# Minibinder interface with ribosomal protein eL19

The target is large ribosomal subunit protein eL19 from a Candidatus Woesearchaeota archaeon: MVNLSSQRRIAASVLRCSPKKVHFNPESSAEIKEVITKADMRQMVKDGVISKRAVKGSSKARVRASRKQKQKGRQSGRGSRKGTKTARLPRKEAWMGRVRAQRRLIRSLKQKGELAKAPYRSLYAKIKGGFFRSRRHITLYIKEHDLKVRQ

The starting design is a 67-residue minibinder: DDMEDFLNNDDMSREEIKRILRRFQRRLRRYKRIARNPRNSYYVRYYAEFLVDELEMFIDMAKDDLQ

Predicted complex (target, then binder):
Amino acid sequence: MVNLSSQRRIAASVLRCSPKKVHFNPESSAEIKEVITKADMRQMVKDGVISKRAVKGSSKARVRASRKQKQKGRQSGRGSRKGTKTARLPRKEAWMGRVRAQRRLIRSLKQKGELAKAPYRSLYAKIKGGFFRSRRHITLYIKEHDLKVRQ
Amino acid sequence: DDMEDFLNNDDMSREEIKRILRRFQRRLRRYKRIARNPRNSYYVRYYAEFLVDELEMFIDMAKDDLQ
């Protein structure tokens, strides 16, 4: 069972239609699940993976009463507000950063030839499970368990 | 999910491993593009980088299995 509700909302935005009118090719659901951006979604539309069902026009009543231009207290700053970034990472993103650092450490050791195939997979699983507090903890663990390849 | 399928399936044939390796490599290129595009939001780019790092490890593992 695949949950595509987020992707359906993105596709609806791209196709400018109701999410109910979005059709996904069921054979490509795994690729649709990985869509993160509208640009990816547009590519999927071009590929025929995602399409819009036939839609009837909707008639618009008249415009709302000539919108008195209400002046909003808008100071500038309506651009993308998230330009500055590192201080605003959520705790989950901080956790992702710690995991990335640990994964990069063991990948570096694997590329140098210092870890064999089996320890590499085992350390990946422990990192994913949250076993290590830091990269230093991994280094100590490798040393204490003698996981490095001997010559 | 391809990653979980790869980790949990001890009996993948060589052709299945080659096929999933190509899927990992294609996804790696896609997420690298997302991460490097400054028009994407900071969180989207950060998450794409996280996925790139993970995919690189799976590509390592798949190549090891083909040796």
């Amino acid at each position: 069972m695949v949950n595509l509700s987020s992707q359906r909302r993105i596709a609806a935005s791209v196709l400018r239609c109701s999410p109910k009118k979005v059709h996904f090719n069921p054979e490509s659901s795994a690729e649709i699940k990985e869509v993160i951006t509208k640009a990816d979604m547009r590519q999927m539309v071009k590929d025929g993976v995602i399409s819009k069902r036939a839609v009837k026009g909707s008639s618009k009543a008249r415009v709302r009463a000539s919108r008195k231009q209400k002046q909003k207290g808008r100071q500038s700053g309506r651009g993308s507000r998230k330009g500055t970034k590192t201080a605003r990472l959520p705790r989950k993103e901080a956790w992702m950063g710690r995991v990335r650092a640990q994964r990069r450490l063991i990948r570096s050791l694997k590329q140098k030839g210092e870890l064999a195939k089996a320890p590499y997979r085992s350390l990946y699983a422990k990192i994913k499970g949250g076993f290590f507090r830091s990269r230093r903890h991994i280094t100590l663990y490798i040393k204490e368990h003698d996981l490095k390849v001997r010559q | 999910d391809d990653m979980e399928d790869f980790l949990n399936n001890d009996d993948m044939s060589r052709e299945e491993i080659k096929r999933i390796l190509r899927r990992f490599q294609r996804r790696l290129r896609r997420y690298k593009r997302i991460a490097r595009n400054p028009r994407n939001s900071y969180y989207v780019r950060y998450y794409a980088e996280f996925l790139v790092d993970e995919l690189e490890m799976f590509i390592d593992m798949a190549k090891d299995d083909l040796q």

The site is helical and rich in basic residues, including target R100, R103, R107 and R121, with nonpolar surface around W95, M96 and V99 and around Y120 and Y124. Binder helix 3 makes most of the starting contacts, while helix 1 reaches target R121 and Y124 and helix 2 meets target E34 and I36. All structures are models, and the effects on binding are estimates that no experiment has tested.

Substitutions always refer to the binder. Each variant is built on and compared with the working design, the best one so far.

## Helix 3 and the central arginines

R27T/E54M is predicted to destabilize the complex greatly. Binder R27 forms a salt bridge with target E34, and binder E54 pairs with target R103 and hydrogen-bonds to Y124. Neutral replacements cannot keep these charge pairs, which may be why the variant has no reliable placement.

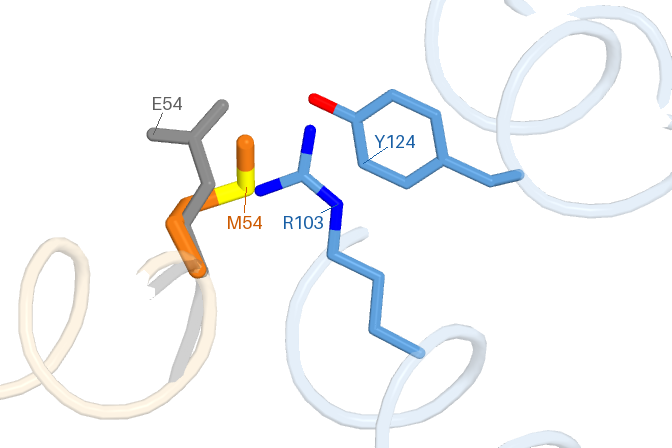
E54M overlaid on the earlier pose near target R103 and Y124, with the old side chain gray, the new one orange and target residues blue. These views use one predicted model apiece and draw its polar contacts as dashes; a bond that most other predictions lack is treated as absent in the text.

Y43R/M57Q/D60E comes out behind in the prediction. Binder Q57 hydrogen-bonds to target Y120 but loses methionine's packing against I106, while binder E60 keeps the bridge to target R107 and lets go of Y120. Binder R43 only grazes target L89, and binder E54 loses its hydrogen bond to target Y124.

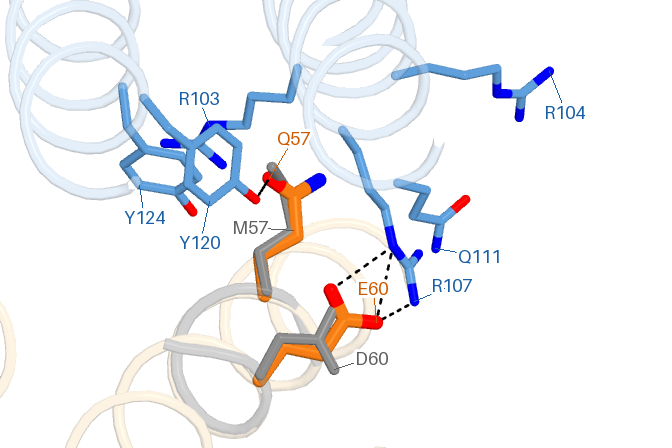
M57Q and D60E near target R103, R107, Y120 and Y124, with the old binder overlaid on the new pose.

With Y46L/F58H/D60P, the design falls far behind in the prediction. The original binder residues contact target E93, M96 and G97 (from Y46), Y124 (from F58), and R107 and Y120 (from D60). Proline may also distort helix 3, but the modeled complex is too uncertain to show what gives way.

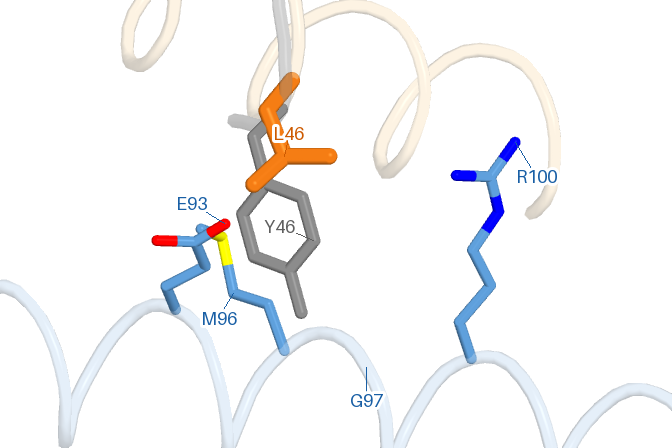
Y46L beside target E93, M96, G97 and R100.

Y43P/E54R is predicted to destabilize the complex severely, leaving no dependable binding mode. Proline replaces a helical tyrosine resting on target E93, and arginine reverses the charge facing target R103. Either could be responsible.

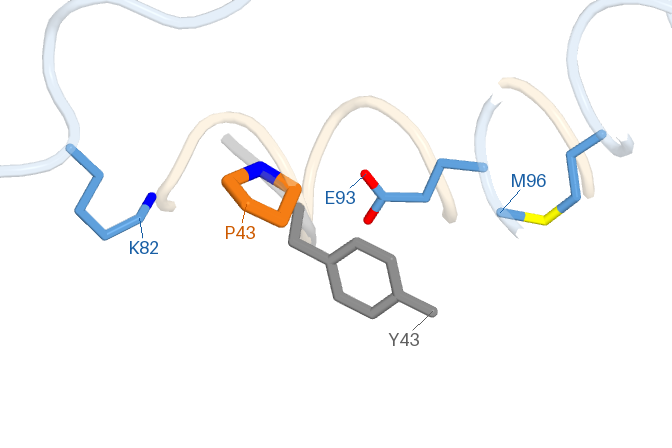
Y43P overlaid on the earlier pose near target K82, E93 and M96.

Y47E/D53E comes out ahead in the prediction and becomes the working design. Binder Y47 lies against target I36 and M96, whereas E47 keeps M96 and adds a salt bridge to target K92. Binder E53 retains the bridges to target R100 and R104. The new charge pair is a plausible source of the gain, though the pose also shifts and binder F6 gains a backbone hydrogen bond with target R121.

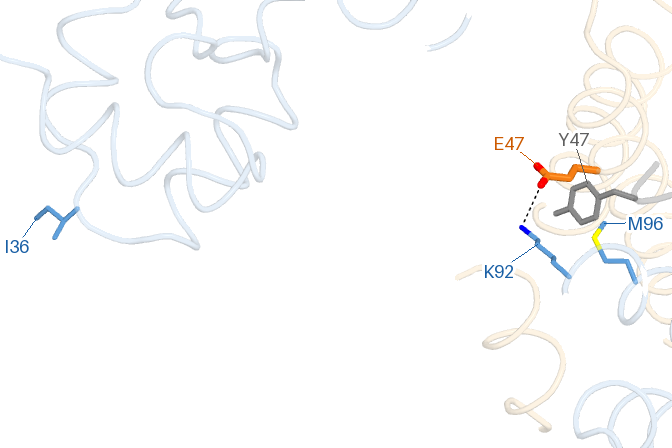
Y47E with target I36, K92 and M96.

For E49D/E53Q/E54L, the prediction is a large destabilization, with no trustworthy pose. The substitutions shorten one acid and remove two others from the row facing target R100, R103 and R104, probably weakening the charge match.

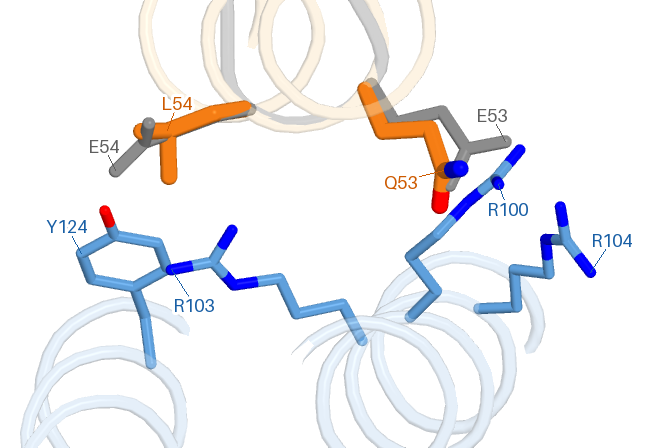
E53Q and E54L overlaid on the earlier pose near target R100, R103, R104 and Y124.

F6Y/Y42R/E54L lands far behind in the prediction, and its position on the target is unresolved. Leucine cannot reproduce the polar bonds from binder E54 to target R103 and Y124. The contacts of binder F6 with target R121 and binder Y42 with target E93 are also at stake, so the cause is not isolated.

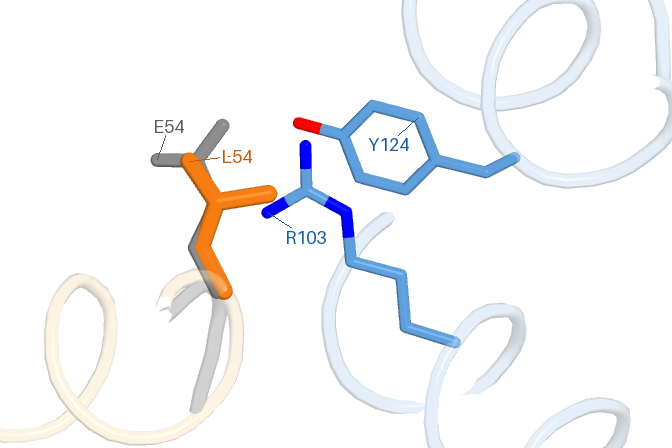
E54L overlaid on the earlier pose beside target R103 and Y124.

## The patch around target R107, Y120 and Y124

E56D/M57E/M61D is predicted to destabilize the complex. Binder E57 gains a salt bridge to target R107 as the shortened D56 loses its own. Binder D61 pairs with target K117 and R121 but gives up methionine's packing on Y120, R121 and Y124, and helix 1 contacts rearrange. The added charge pairs apparently do not repay these losses.

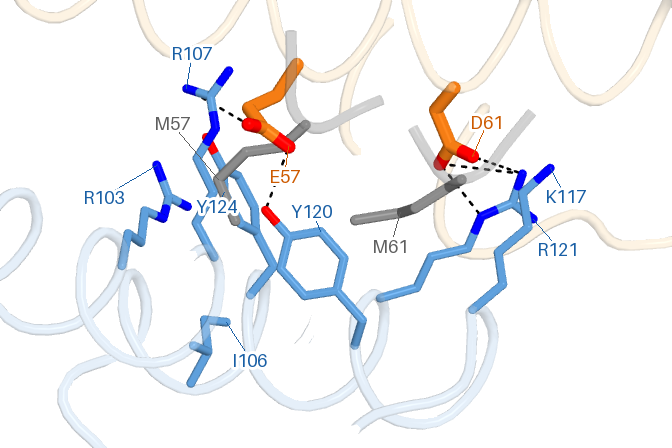
M57E and M61D among target R107, K117, Y120, R121 and Y124.

E4D/L51T/M57D is predicted to stabilize the complex, and all three substitutions carry forward. Binder D57 trades broad nonpolar contact for a salt bridge to target R107 and a hydrogen bond to Y124, against which it still packs. Binder D4 only brushes target K128, and binder T51 has no persistent partner. A short acid seems to suit position 57, although the accompanying substitutions and a shift in pose may contribute.

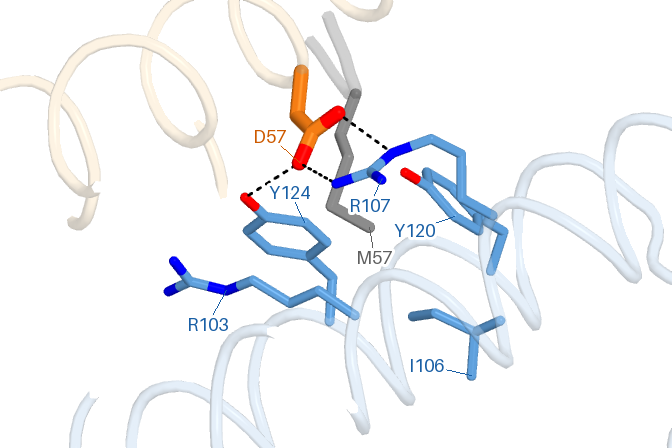
M57D with target R103, I106, R107, Y120 and Y124.

## Helix 1 and the ends of helix 3

L7E/E47R comes out about level in the prediction and is not kept. Binder position 7 still touches target A125. Binder R47 leaves target K92 for a salt bridge with target D47 and a backbone hydrogen bond with target K46, whose positive charge is close by. In the shifted pose, helix 2 gains bridges to target E34 and D40, so gains and losses may cancel.

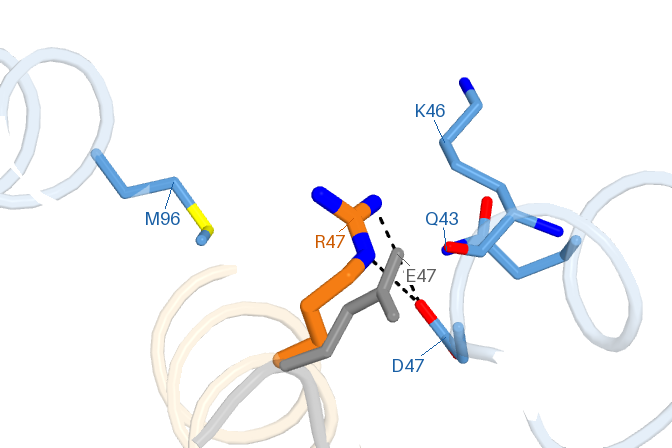
E47R near target Q43, K46, D47 and M96, with the old binder overlaid on the new pose.

Y42N/Y43N/D64L leaves predicted stability essentially unchanged, and the working design stands. The asparagines lose the tyrosines' contacts with target E93 and L89, and the leucine loses the salt bridge to target K110. These outlying contacts appear dispensable here.

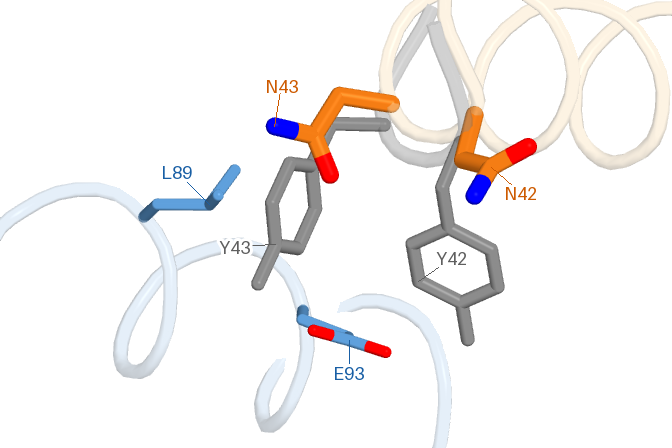
Y42N and Y43N beside target L89 and E93.

L7F/E54R roughly ties with the working design in the prediction and is not adopted. Binder F7 extends its packing from target A125 to R121 and Y124, while binder R54 turns salt bridges with target R103 and K128 into like-charge encounters. The extra packing, along with a regained bridge from binder E53 to target R104, may offset that cost. An acid at position 54 is thus not required in every setting.

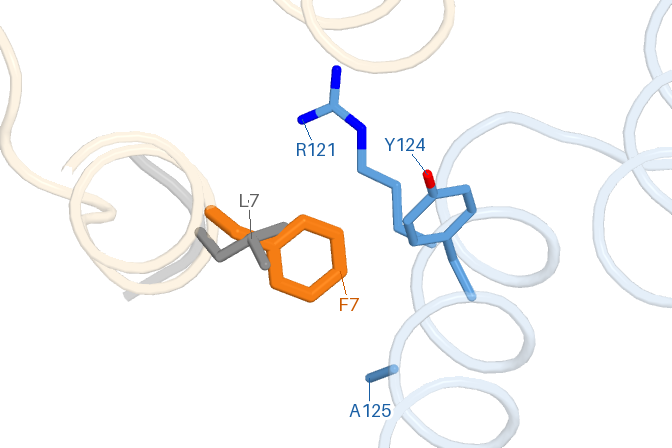
L7F near target R121, Y124 and A125, with the old binder overlaid on the new pose.

F6L/Y43M/Y46E moves ahead in the prediction, giving a new working design. Binder E46 exchanges packing on target E93 and M96 for a salt bridge to R100, and binder M43 covers target E93 as well as L89. Binder L6 makes a backbone hydrogen bond with target R121 in place of phenylalanine's packing, and binder L7 settles against target R121 and Y124 as the pose shifts. The gain could come from either helix.

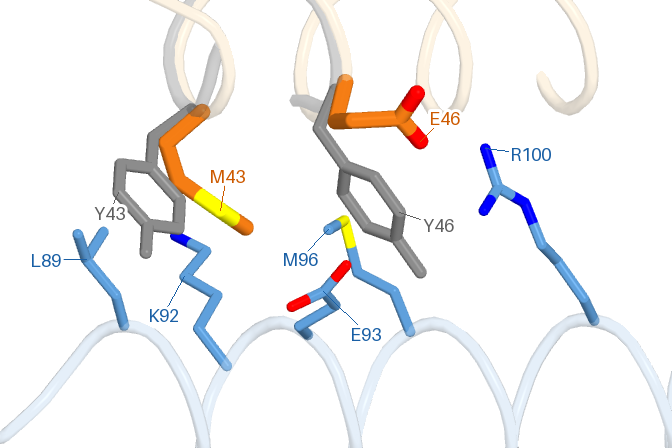
Y43M and Y46E near target L89, E93, M96 and R100, with the old binder overlaid on the new pose.

## The nonpolar surfaces at target W95 and Y124

R26N/M43W/F50V is predicted to destabilize the complex. Binder F50 spans target W95, M96, V99 and R100, but the smaller valine no longer reaches W95 or V99. That loss is the likeliest cause, since binder W43 adds contact with target M96 and position 26 has no lasting contact in either form.

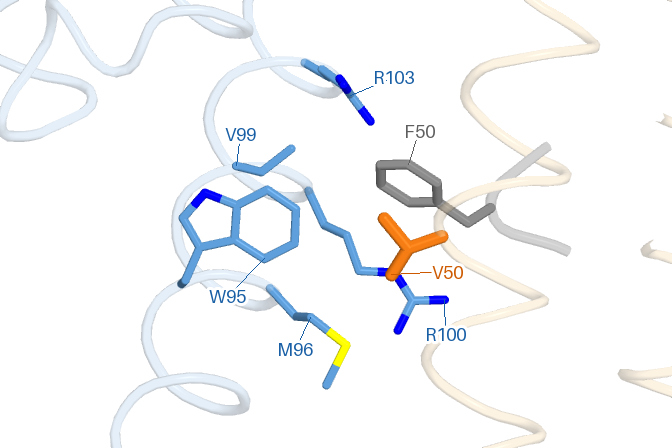
F50V with target W95, M96, V99, R100 and R103.

R23I/Y42H/D57F comes out behind in the prediction. Binder F57 lies against target Y120, R121 and Y124 but forfeits aspartate's salt bridge and hydrogen bond, and helix 1 loses contacts as the binder moves. Binder H42 preserves the hydrogen bond to target E93, and position 23 stays off the interface, which points tentatively to position 57.

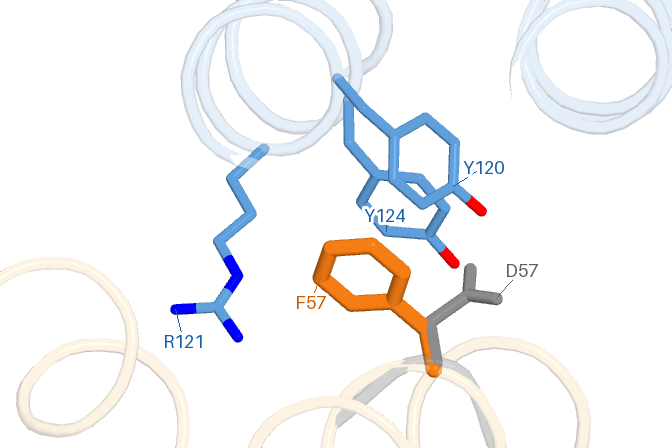
D57F near target Y120, R121 and Y124, with the old binder overlaid on the new pose.

Y31A/F50D/E54D brings a large predicted destabilization, and no credible pose emerges. Binder D50 would put a charge where phenylalanine covers target W95, M96 and V99, and the shorter D54 may reach target R103 poorly. Binder Y31 has no stable target contact to lose at this stage.

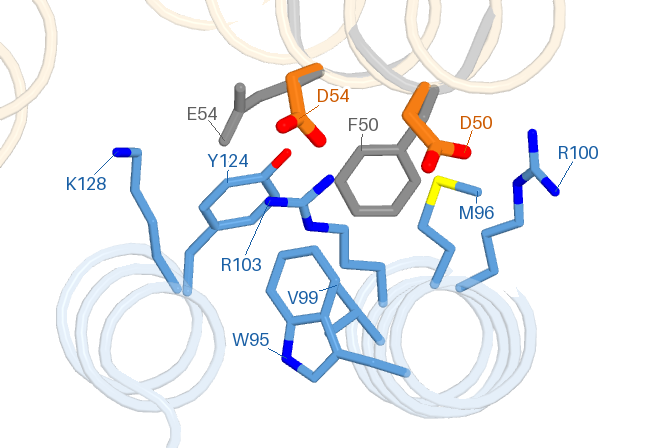
F50D and E54D overlaid on the earlier pose near target W95, M96, V99, R100 and R103.

With D2V/Y42E/F58L, the design falls behind in the prediction. Binder L58 only skims target Y124, where phenylalanine packs. Binder E42 loses the hydrogen bond to target E93, itself an acid, and binder L6 loses its backbone bond with target R121. Position 2 makes no consistent contact before or after.

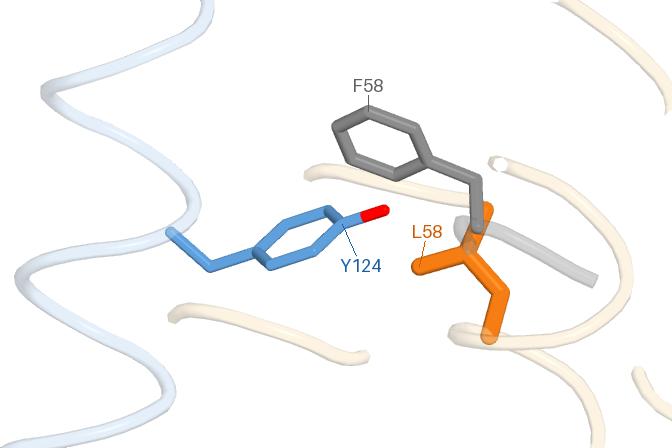
F58L beside target Y124.

## The whole interface

The best design carries E4D/F6L/Y43M/Y46E/Y47E/L51T/D53E/M57D. It comes out far ahead of the starting design in the prediction, with a confidently modeled interface.

Final sequence: DDMDDLLNNDDMSREEIKRILRRFQRRLRRYKRIARNPRNSYMVREEAEFTVEELEDFIDMAKDDLQ

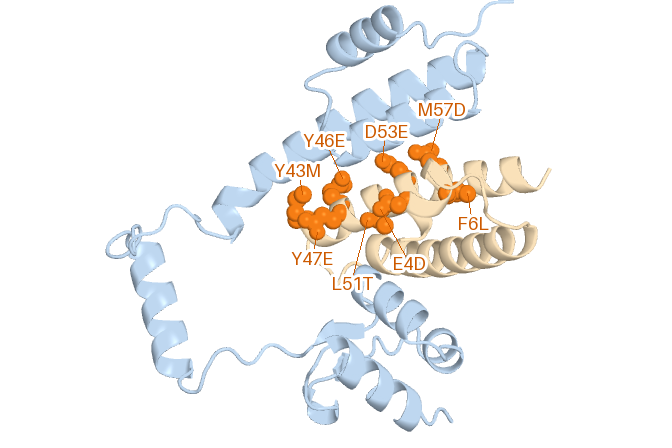
The final complex, with the target pale blue, the binder pale orange and side chains that differ from the start as orange spheres.

The predictions favor a row of acids along binder helix 3: E47 facing target K92, E46 and E53 facing R100, E54 facing R103, and a short D57 facing R107 and Y124. They also favor large nonpolar side chains among these acids, with binder F50 on target W95, M96 and V99, and binder L7, F58 and M61 around target Y124. Binder positions 42, 43 and 64 appear more tolerant. Because the substitutions come in groups, each of these preferences is an inference.

The predictions argue against shrinking binder F50 or F58, putting an acid at position 50 or 61, and introducing proline into helix 3. Binder E54 is best retained, since every variant replacing it falls far behind except the one that also adds phenylalanine at position 7.